# Minibinder notebook: DUF1398 domain-containing protein from Streptococcus

The target is a DUF1398 domain-containing protein from Streptococcus, possibly one domain of it.

Target sequence: MLNIIDIQKAHETFTGPDFPKLIQAFKEMGMVANTVSLEKGLVTYTDLVGDFVQQTGYQVHTLIALQADKEQAQADLKAHQSGQTTFPTFCEDMAKSGIAYWTIDLEAMTCTYYGQNDKAVMIENIQESNVIIKEKMICH

Starting binder sequence, the first template: SEEDEEIERLLRELERMANDPNYDPDEFERILMEALGKLFKDDELMMAYLPELKEKIKKFSPKAKRNIIAFLRRRLERLKRRRRRRQ

The predicted pose of the binder on its target:
Amino acid sequence: MLNIIDIQKAHETFTGPDFPKLIQAFKEMGMVANTVSLEKGLVTYTDLVGDFVQQTGYQVHTLIALQADKEQAQADLKAHQSGQTTFPTFCEDMAKSGIAYWTIDLEAMTCTYYGQNDKAVMIENIQESNVIIKEKMICH
Amino acid sequence: SEEDEEIERLLRELERMANDPNYDPDEFERILMEALGKLFKDDELMMAYLPELKEKIKKFSPKAKRNIIAFLRRRLERLKRRRRRRQ
């Protein structure tokens, strides 16, 4: 099952443009999802039988807005993916826009952003060209 | 499709065994591995994990059985949806 040391080693080994190899390593561990929760301040890695391991994530200072602002969240995501914001700033921007957590689904190869009501606000298909940005959204 | 109907049959049998306190663990393993192989035949990354998974199947908790069956059902529905979009 998942082991946080193996996950950390994979991140260290397959940095930057090695997205296919990082994803391969995650799938070879049986990982099916990882979730960054701003609400809980945790990153959760889940396998195909529902077992999980967690680590401390970035702790937002901003109260998560009750109502999601999809257009603002999309703009902030684009700014982050283009390198305009740090991960802490991105997390604060997401909280302001009402995003409570996001989940990367490794079987579907999607990233879904959820509000406090667990309703999907936006969905992004993961492309190989986005590997570096996706890594920054999962592990810190 | 005919393969989708066979996979549905395998999943129903897995669900039956997951709810049976007297299920045959060897049969559960065999059917689960067959379903995984059919659902992930074109996914080299998942196929690489299957030998490790096989060694753990008989140790699955009831929750683990339910969760992996649910995962397989989500995979089947996604494959069905992808084929409709290509047609």

Every structure and every binding outcome below is computed; nothing here has been measured.

## E to P at position 44, A to R at position 48, E to K at position 52

All three mutations fall on helix 3 of the binder. In the template, E44 and A48 make no lasting contact with the target, and E52 only grazes the target's E28.

Predicted affinity increases, and this mutant becomes the template, so P44, R48 and K52 carry forward. R48 now forms a salt bridge with the target's E28. P44 still touches nothing steadily, and K52 only grazes E28. The new charge pairing is the likeliest reason, though the three mutations arrive together and none can be credited alone.

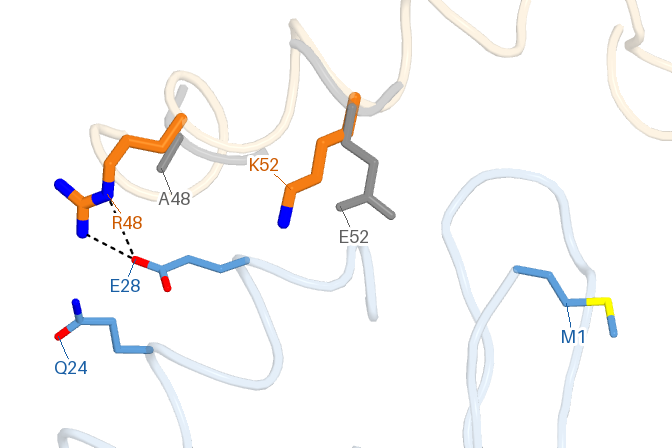
A to R at position 48 and E to K at position 52, with the target's M1, Q24 and E28 in blue, old side chains in gray and new ones in orange. Each close-up shows one of several predicted models, with close polar atoms joined by dashes; the text goes by what most predictions agree on, which may be fewer bonds.

## F to S at position 71

F71 sits on helix 4 of the binder, where its ring lies against the target's V32, L48 and E107.

This mutant is expected to be a much weaker binder, and the template stays. S71 keeps only a side-chain hydrogen bond to the backbone of the target's L48, and the binder's L53 loses its contact with L48 too. Serine is probably too small and too polar to replace the greasy surface of the ring.

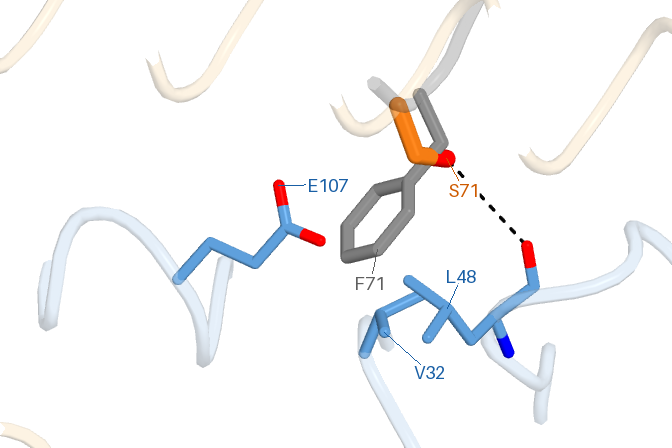
F to S at position 71, beside the target's V32, L48 and E107.

## L to F at position 36, G to R at position 37, E to K at position 55

L36 and G37 are on helix 2 of the binder and E55 is on helix 3. None of them has a steady contact with the target in the template.

Predicted affinity hardly moves, and the template is kept. F36 just reaches the target's L48, while R37 and K55 touch nothing steadily. Elsewhere, K52 gains a hydrogen bond to the backbone of the target's E28, but L45 loses contact with E28 and L53 with L48. These small gains and losses may simply offset each other.

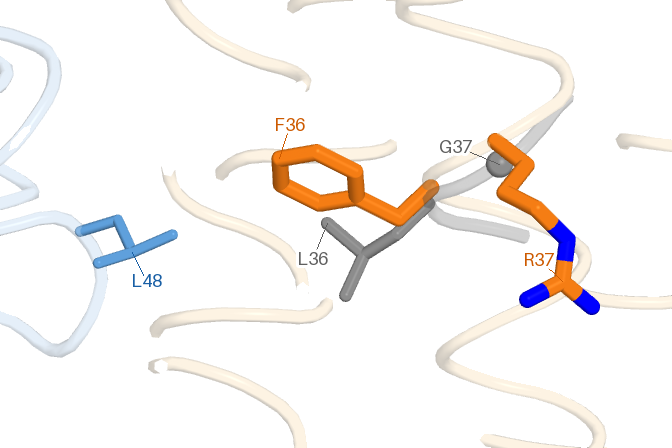
L to F at position 36 and G to R at position 37, near the target's L48.

## D to W at position 43

D43 is in the loop before helix 3 of the binder, lightly touching the target's K27.

The mutation is expected to reduce affinity greatly, so D43 stays. W43 actually gains contacts, lying against the target's K27, L106 and E107. In exchange, the binder's F40 comes away from E107 and its A64 from V49. The large ring probably costs the neighbors more than it earns, and it also removes a negative charge beside a lysine.

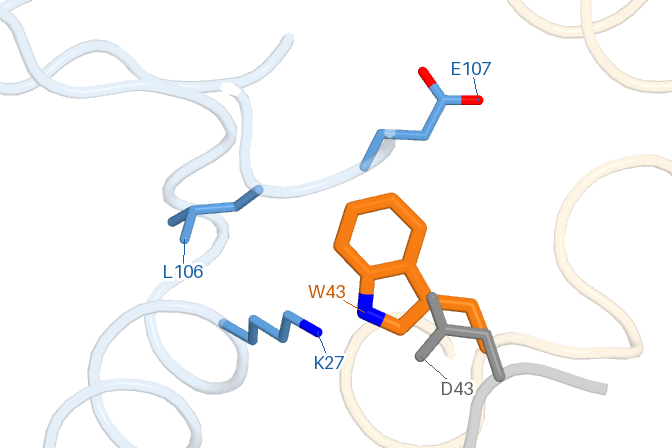
D to W at position 43, with the target's K27, L106 and E107.

## R to N at position 48, I to F at position 68, F to I at position 71

R48, on helix 3, holds its salt bridge with the target's E28. On helix 4, I68 rests against the target's L48 and V49, and F71 against V32, L48 and E107.

Predicted affinity falls sharply, and the template is unchanged. The model can't place this mutant on the target reliably, so there are no new contacts to read. Losing the charge at position 48 may contribute, but the three mutations can't be separated.

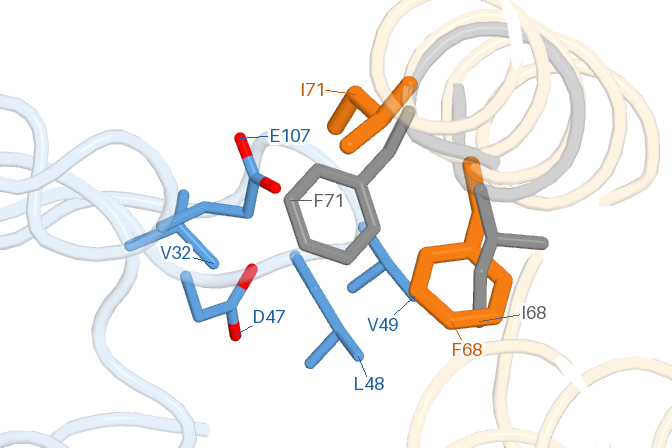
F to I at position 71 and I to F at position 68, with the mutant laid onto the earlier design's pose and the target's V32, D47, L48, V49 and E107 shown.

## L to G at position 45

L45 is near the start of helix 3 of the binder, its side chain lying against the target's Q24, K27 and E28.

This mutant is expected to be a much stronger binder; it becomes the template, and G45 carries forward. G45 makes a hydrogen bond to Q24 through its own backbone, and R48 now also lies against E28. R78 gives up a salt bridge with D105 but keeps the one with E107. A likely reason is that leucine is a greasy side chain set among polar and charged target residues, and glycine takes it away.

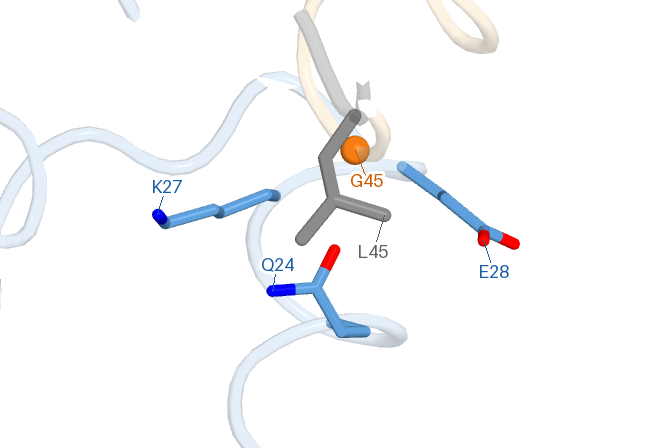
L to G at position 45, with the target's Q24, K27 and E28.

## R to M at position 78

R78 is on helix 4 of the binder. It lies along the target's E107 and A108 and forms a salt bridge with E107.

Predicted affinity decreases, and R78 is retained. M78 still covers both E107 and A108, so what disappears is the salt bridge. Methionine has the length but not the charge, which probably explains the loss.

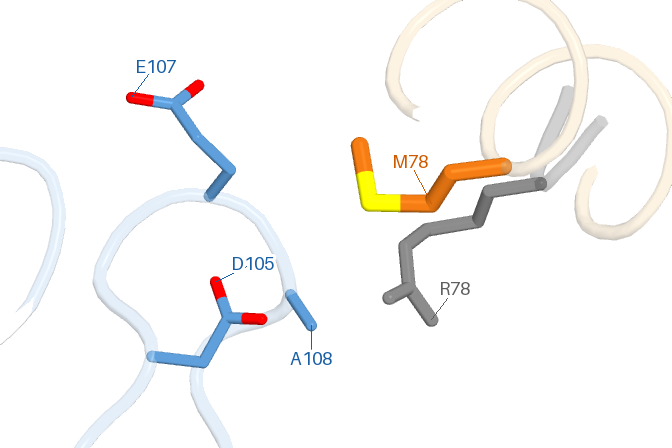
R to M at position 78, with the target's D105, E107 and A108.

## L to V at position 53

L53, on helix 3 of the binder, rests against the target's L48.

The mutation is expected to reduce affinity, and the template holds. V53 scarcely reaches L48, while R78 regains a salt bridge with D105 that doesn't make up the difference. The shorter side chain probably fills the space by L48 less well.

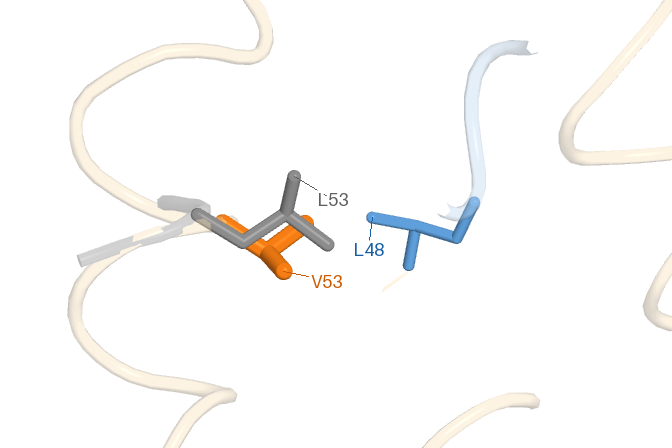
L to V at position 53, with the target's L48.

## F to A at position 40, L to I at position 53, F to M at position 60

F40, on helix 2 of the binder, lies against the target's E107; L53, on helix 3, against L48; and F60, in the loop before helix 4, against V49.

This mutant is expected to be a far weaker binder, and the template remains. The binder also settles on the target in a different pose. A40 has no steady contact, I53 meets L48 and V49, and M60 still meets V49. The lost ring at position 40 is a plausible contributor, but the changed pose and the joint mutations leave the cause open.

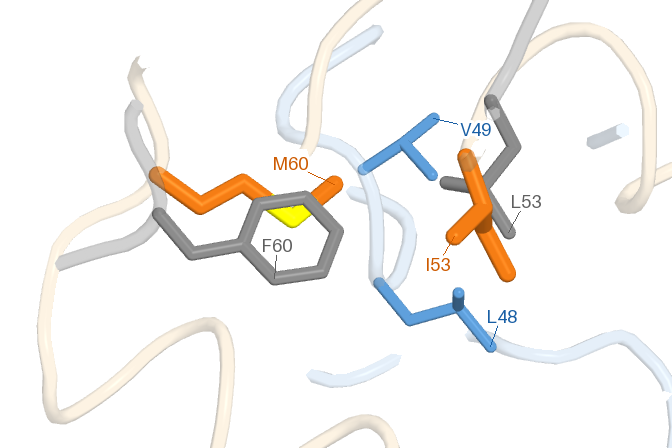
L to I at position 53 and F to M at position 60, with the old binder laid onto the new pose and the target's L48 and V49 shown.

## F to W at position 71

F71 on helix 4 is changed again, this time to a larger aromatic. The template's ring lies against the target's V32, L48 and E107.

Predicted affinity decreases, though less severely than with serine here, and F71 stays. W71 touches the same three target residues, but the neighboring I68 loses its contact with V49. Tryptophan's extra bulk may be what disturbs that neighbor.

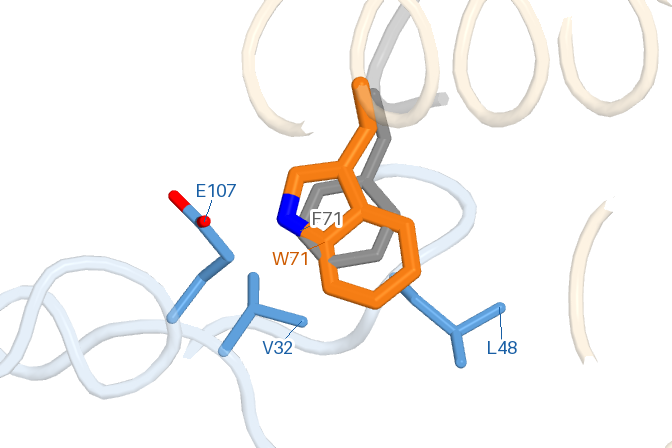
F to W at position 71, with the target's V32, L48 and E107.

## G to V at position 45, M to F at position 46, R to A at position 48

All three are on helix 3 of the binder. G45 has its backbone hydrogen bond to the target's Q24, M46 rests against L48, and R48 lies along E28 with a salt bridge to it.

Predicted affinity drops steeply, and the template is kept. V45 lies against Q24 and K27, F46 still meets L48, and A48 reaches nothing steadily. R78 regains its salt bridge with D105. Losing the charge pairing with E28 is a likely part of the cause, but the greasy side chain back at position 45 may matter as well.

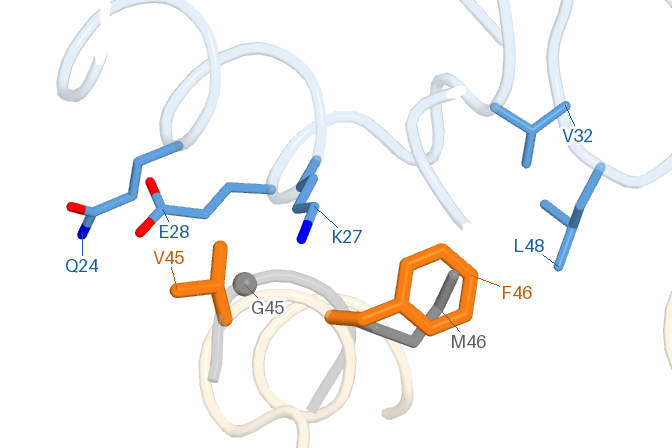
G to V at position 45 and M to F at position 46, with the target's Q24, K27, E28, V32 and L48.

## K to V at position 56, I to L at position 68, F to R at position 71

K56, on helix 3 of the binder, only brushes the target's M1. On helix 4, I68 rests against L48 and V49, and F71 against V32, L48 and E107.

This mutant is expected to be a much weaker binder, and the template stands. R71 keeps all of F71's contacts and adds a salt bridge with E107, and L68 keeps those of I68. V56 touches nothing steadily. Yet Y49 and L53 both lose L48, and A64 loses V49. A charged side chain probably sits poorly beside V32 and L48, even with a partner nearby.

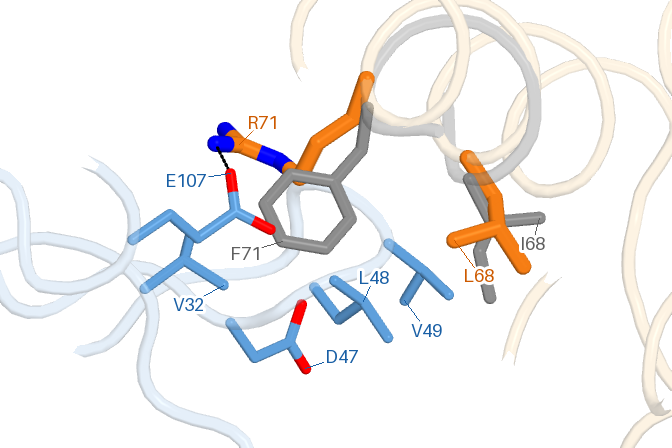
F to R at position 71 and I to L at position 68, with the target's V32, D47, L48, V49 and E107.

## P to H at position 44, F to W at position 60, F to M at position 71

P44, on helix 3 of the binder, grazes the target's Q24. F60, in the loop, rests against V49, and F71, on helix 4, against V32, L48 and E107.

Predicted affinity falls a long way, so the template doesn't change. H44 and W60 keep the contacts of the residues they replace, but M71 holds only L48. The missing contacts with V32 and E107 point to position 71, where methionine offers no aromatic ring, though the other two mutations aren't cleared.

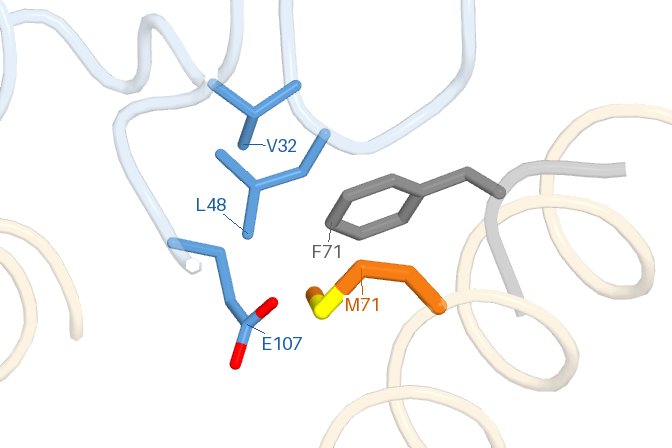
F to M at position 71, with the target's V32, L48 and E107.

## R to H at position 48, L to P at position 53, I to V at position 68

R48 pairs with the target's E28 from helix 3 of the binder, L53 rests against L48 from the same helix, and I68 meets L48 and V49 from helix 4.

The mutant is expected to reduce affinity severely, and the template is retained. Its placement on the target is too uncertain for any contacts to be described. Proline commonly disrupts helices, so P53 is a natural suspect, but nothing here isolates it.

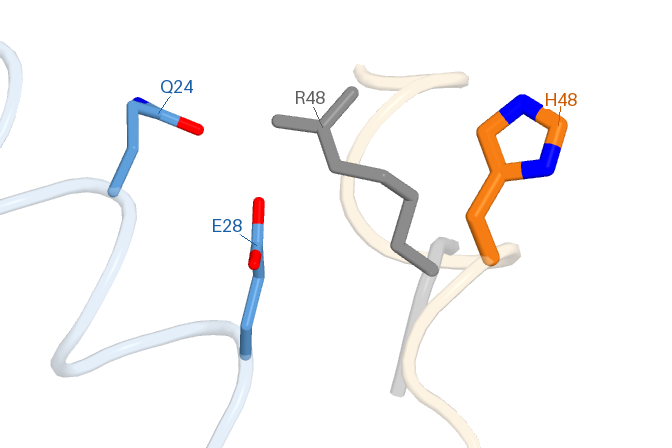
R to H at position 48, with the mutant laid onto the earlier design's pose and the target's Q24 and E28 shown.

## L to M at position 10

L10 is on helix 1 of the binder and has no steady contact with the target.

Predicted affinity is essentially unchanged, and L10 stays. M10 has no steady contact either, which fits a swap of one greasy side chain for another away from the interface.

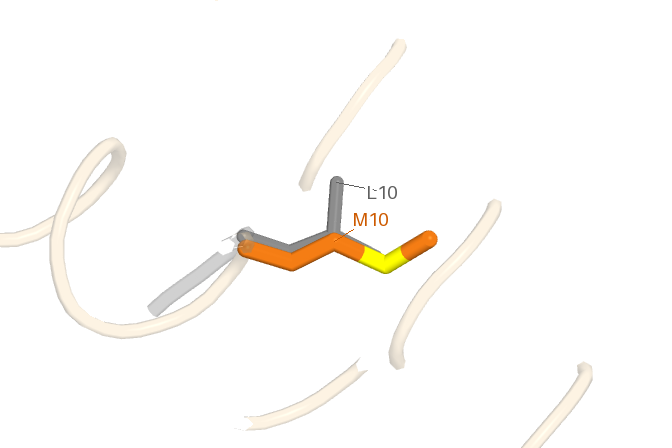
L to M at position 10, where no target residue is close enough to be drawn.

## R to F at position 78

R78, on helix 4 of the binder, lies along the target's E107 and A108 and forms a salt bridge with E107.

This is expected to be a far weaker binder, and the template keeps R78. F78 still lies against E107 and A108, but the salt bridge is gone, and F40 and F71 both lose E107. As with methionine here, contact without the positive charge seems not to be enough.

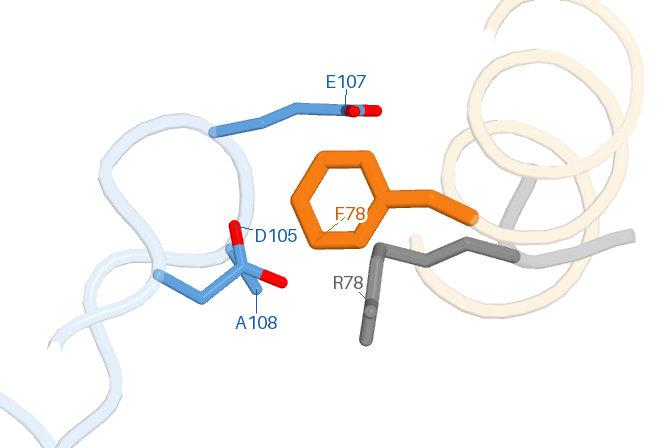
R to F at position 78, with the target's D105, E107 and A108.

## P to M at position 44, M to H at position 46, L to E at position 53

On helix 3 of the binder, P44 grazes the target's Q24, while M46 and L53 both rest against L48.

Predicted affinity decreases greatly, and the template is unchanged. M44 still only grazes Q24. H46 turns to new partners, lying against K27 and L106 with a side-chain hydrogen bond to the backbone of M31. E53 has no steady contact. Replacing greasy side chains with polar or charged ones beside L48 probably hurts, though the shares of the two can't be told apart.

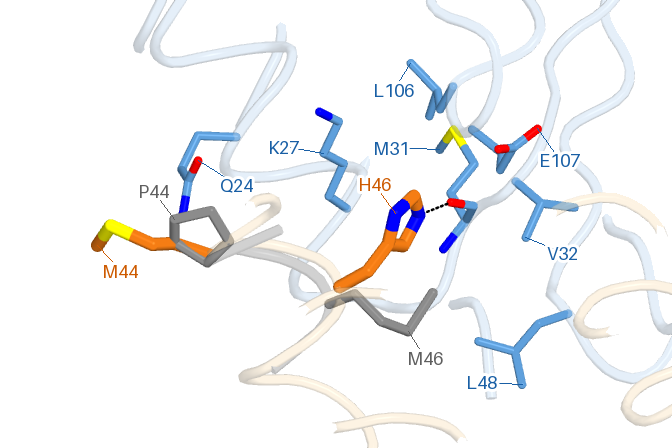
M to H at position 46 and P to M at position 44, with the target's Q24, K27, M31, V32, L48, L106 and E107.

## The best design

The best design is the mutant with G45, built on P44, R48 and K52. It is predicted to bind far more strongly than the starting binder, with a confidently modelled interface.

Best binder sequence: SEEDEEIERLLRELERMANDPNYDPDEFERILMEALGKLFKDDPGMMRYLPKLKEKIKKFSPKAKRNIIAFLRRRLERLKRRRRRRQ

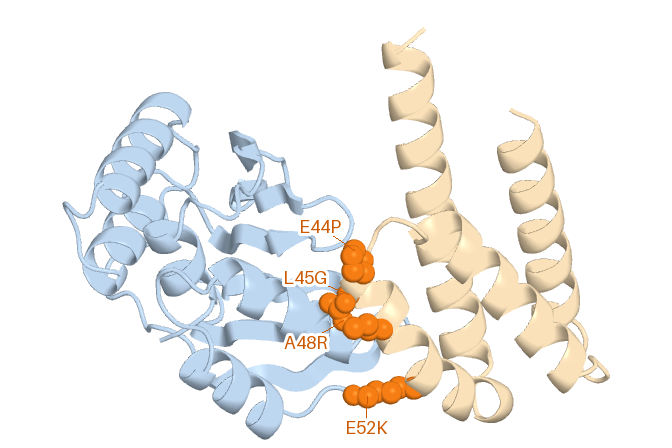
The whole final complex, with the target in pale blue, the binder in pale orange and the side chains that differ from the start as orange spheres.

## What this target wants from a binder

The predictions favor a greasy center with charges around it. At the center are the target's V32, L48 and V49. Position 71 has the clearest requirement: phenylalanine. Serine and tryptophan each lower predicted affinity alone, and isoleucine, arginine and methionine appear only in weaker combinations. Position 53 favors leucine over valine, although its contact with L48 can lapse at little predicted cost. I68, M46 and F60 also serve this greasy patch, but their replacements were tried only in company, so their own needs remain unsettled.

At the edge, position 78 favors arginine to pair with the target's E107; methionine and phenylalanine keep the contact but not the charge, and both are predicted to be weaker. R48 plausibly does the same for E28, though no mutant tests it alone. Near Q24 and K27, glycine at position 45 is strongly favored over leucine, and a bulky ring at position 43 is best avoided. R75 and N67 also contact the target, at E107 and V49, but were never varied.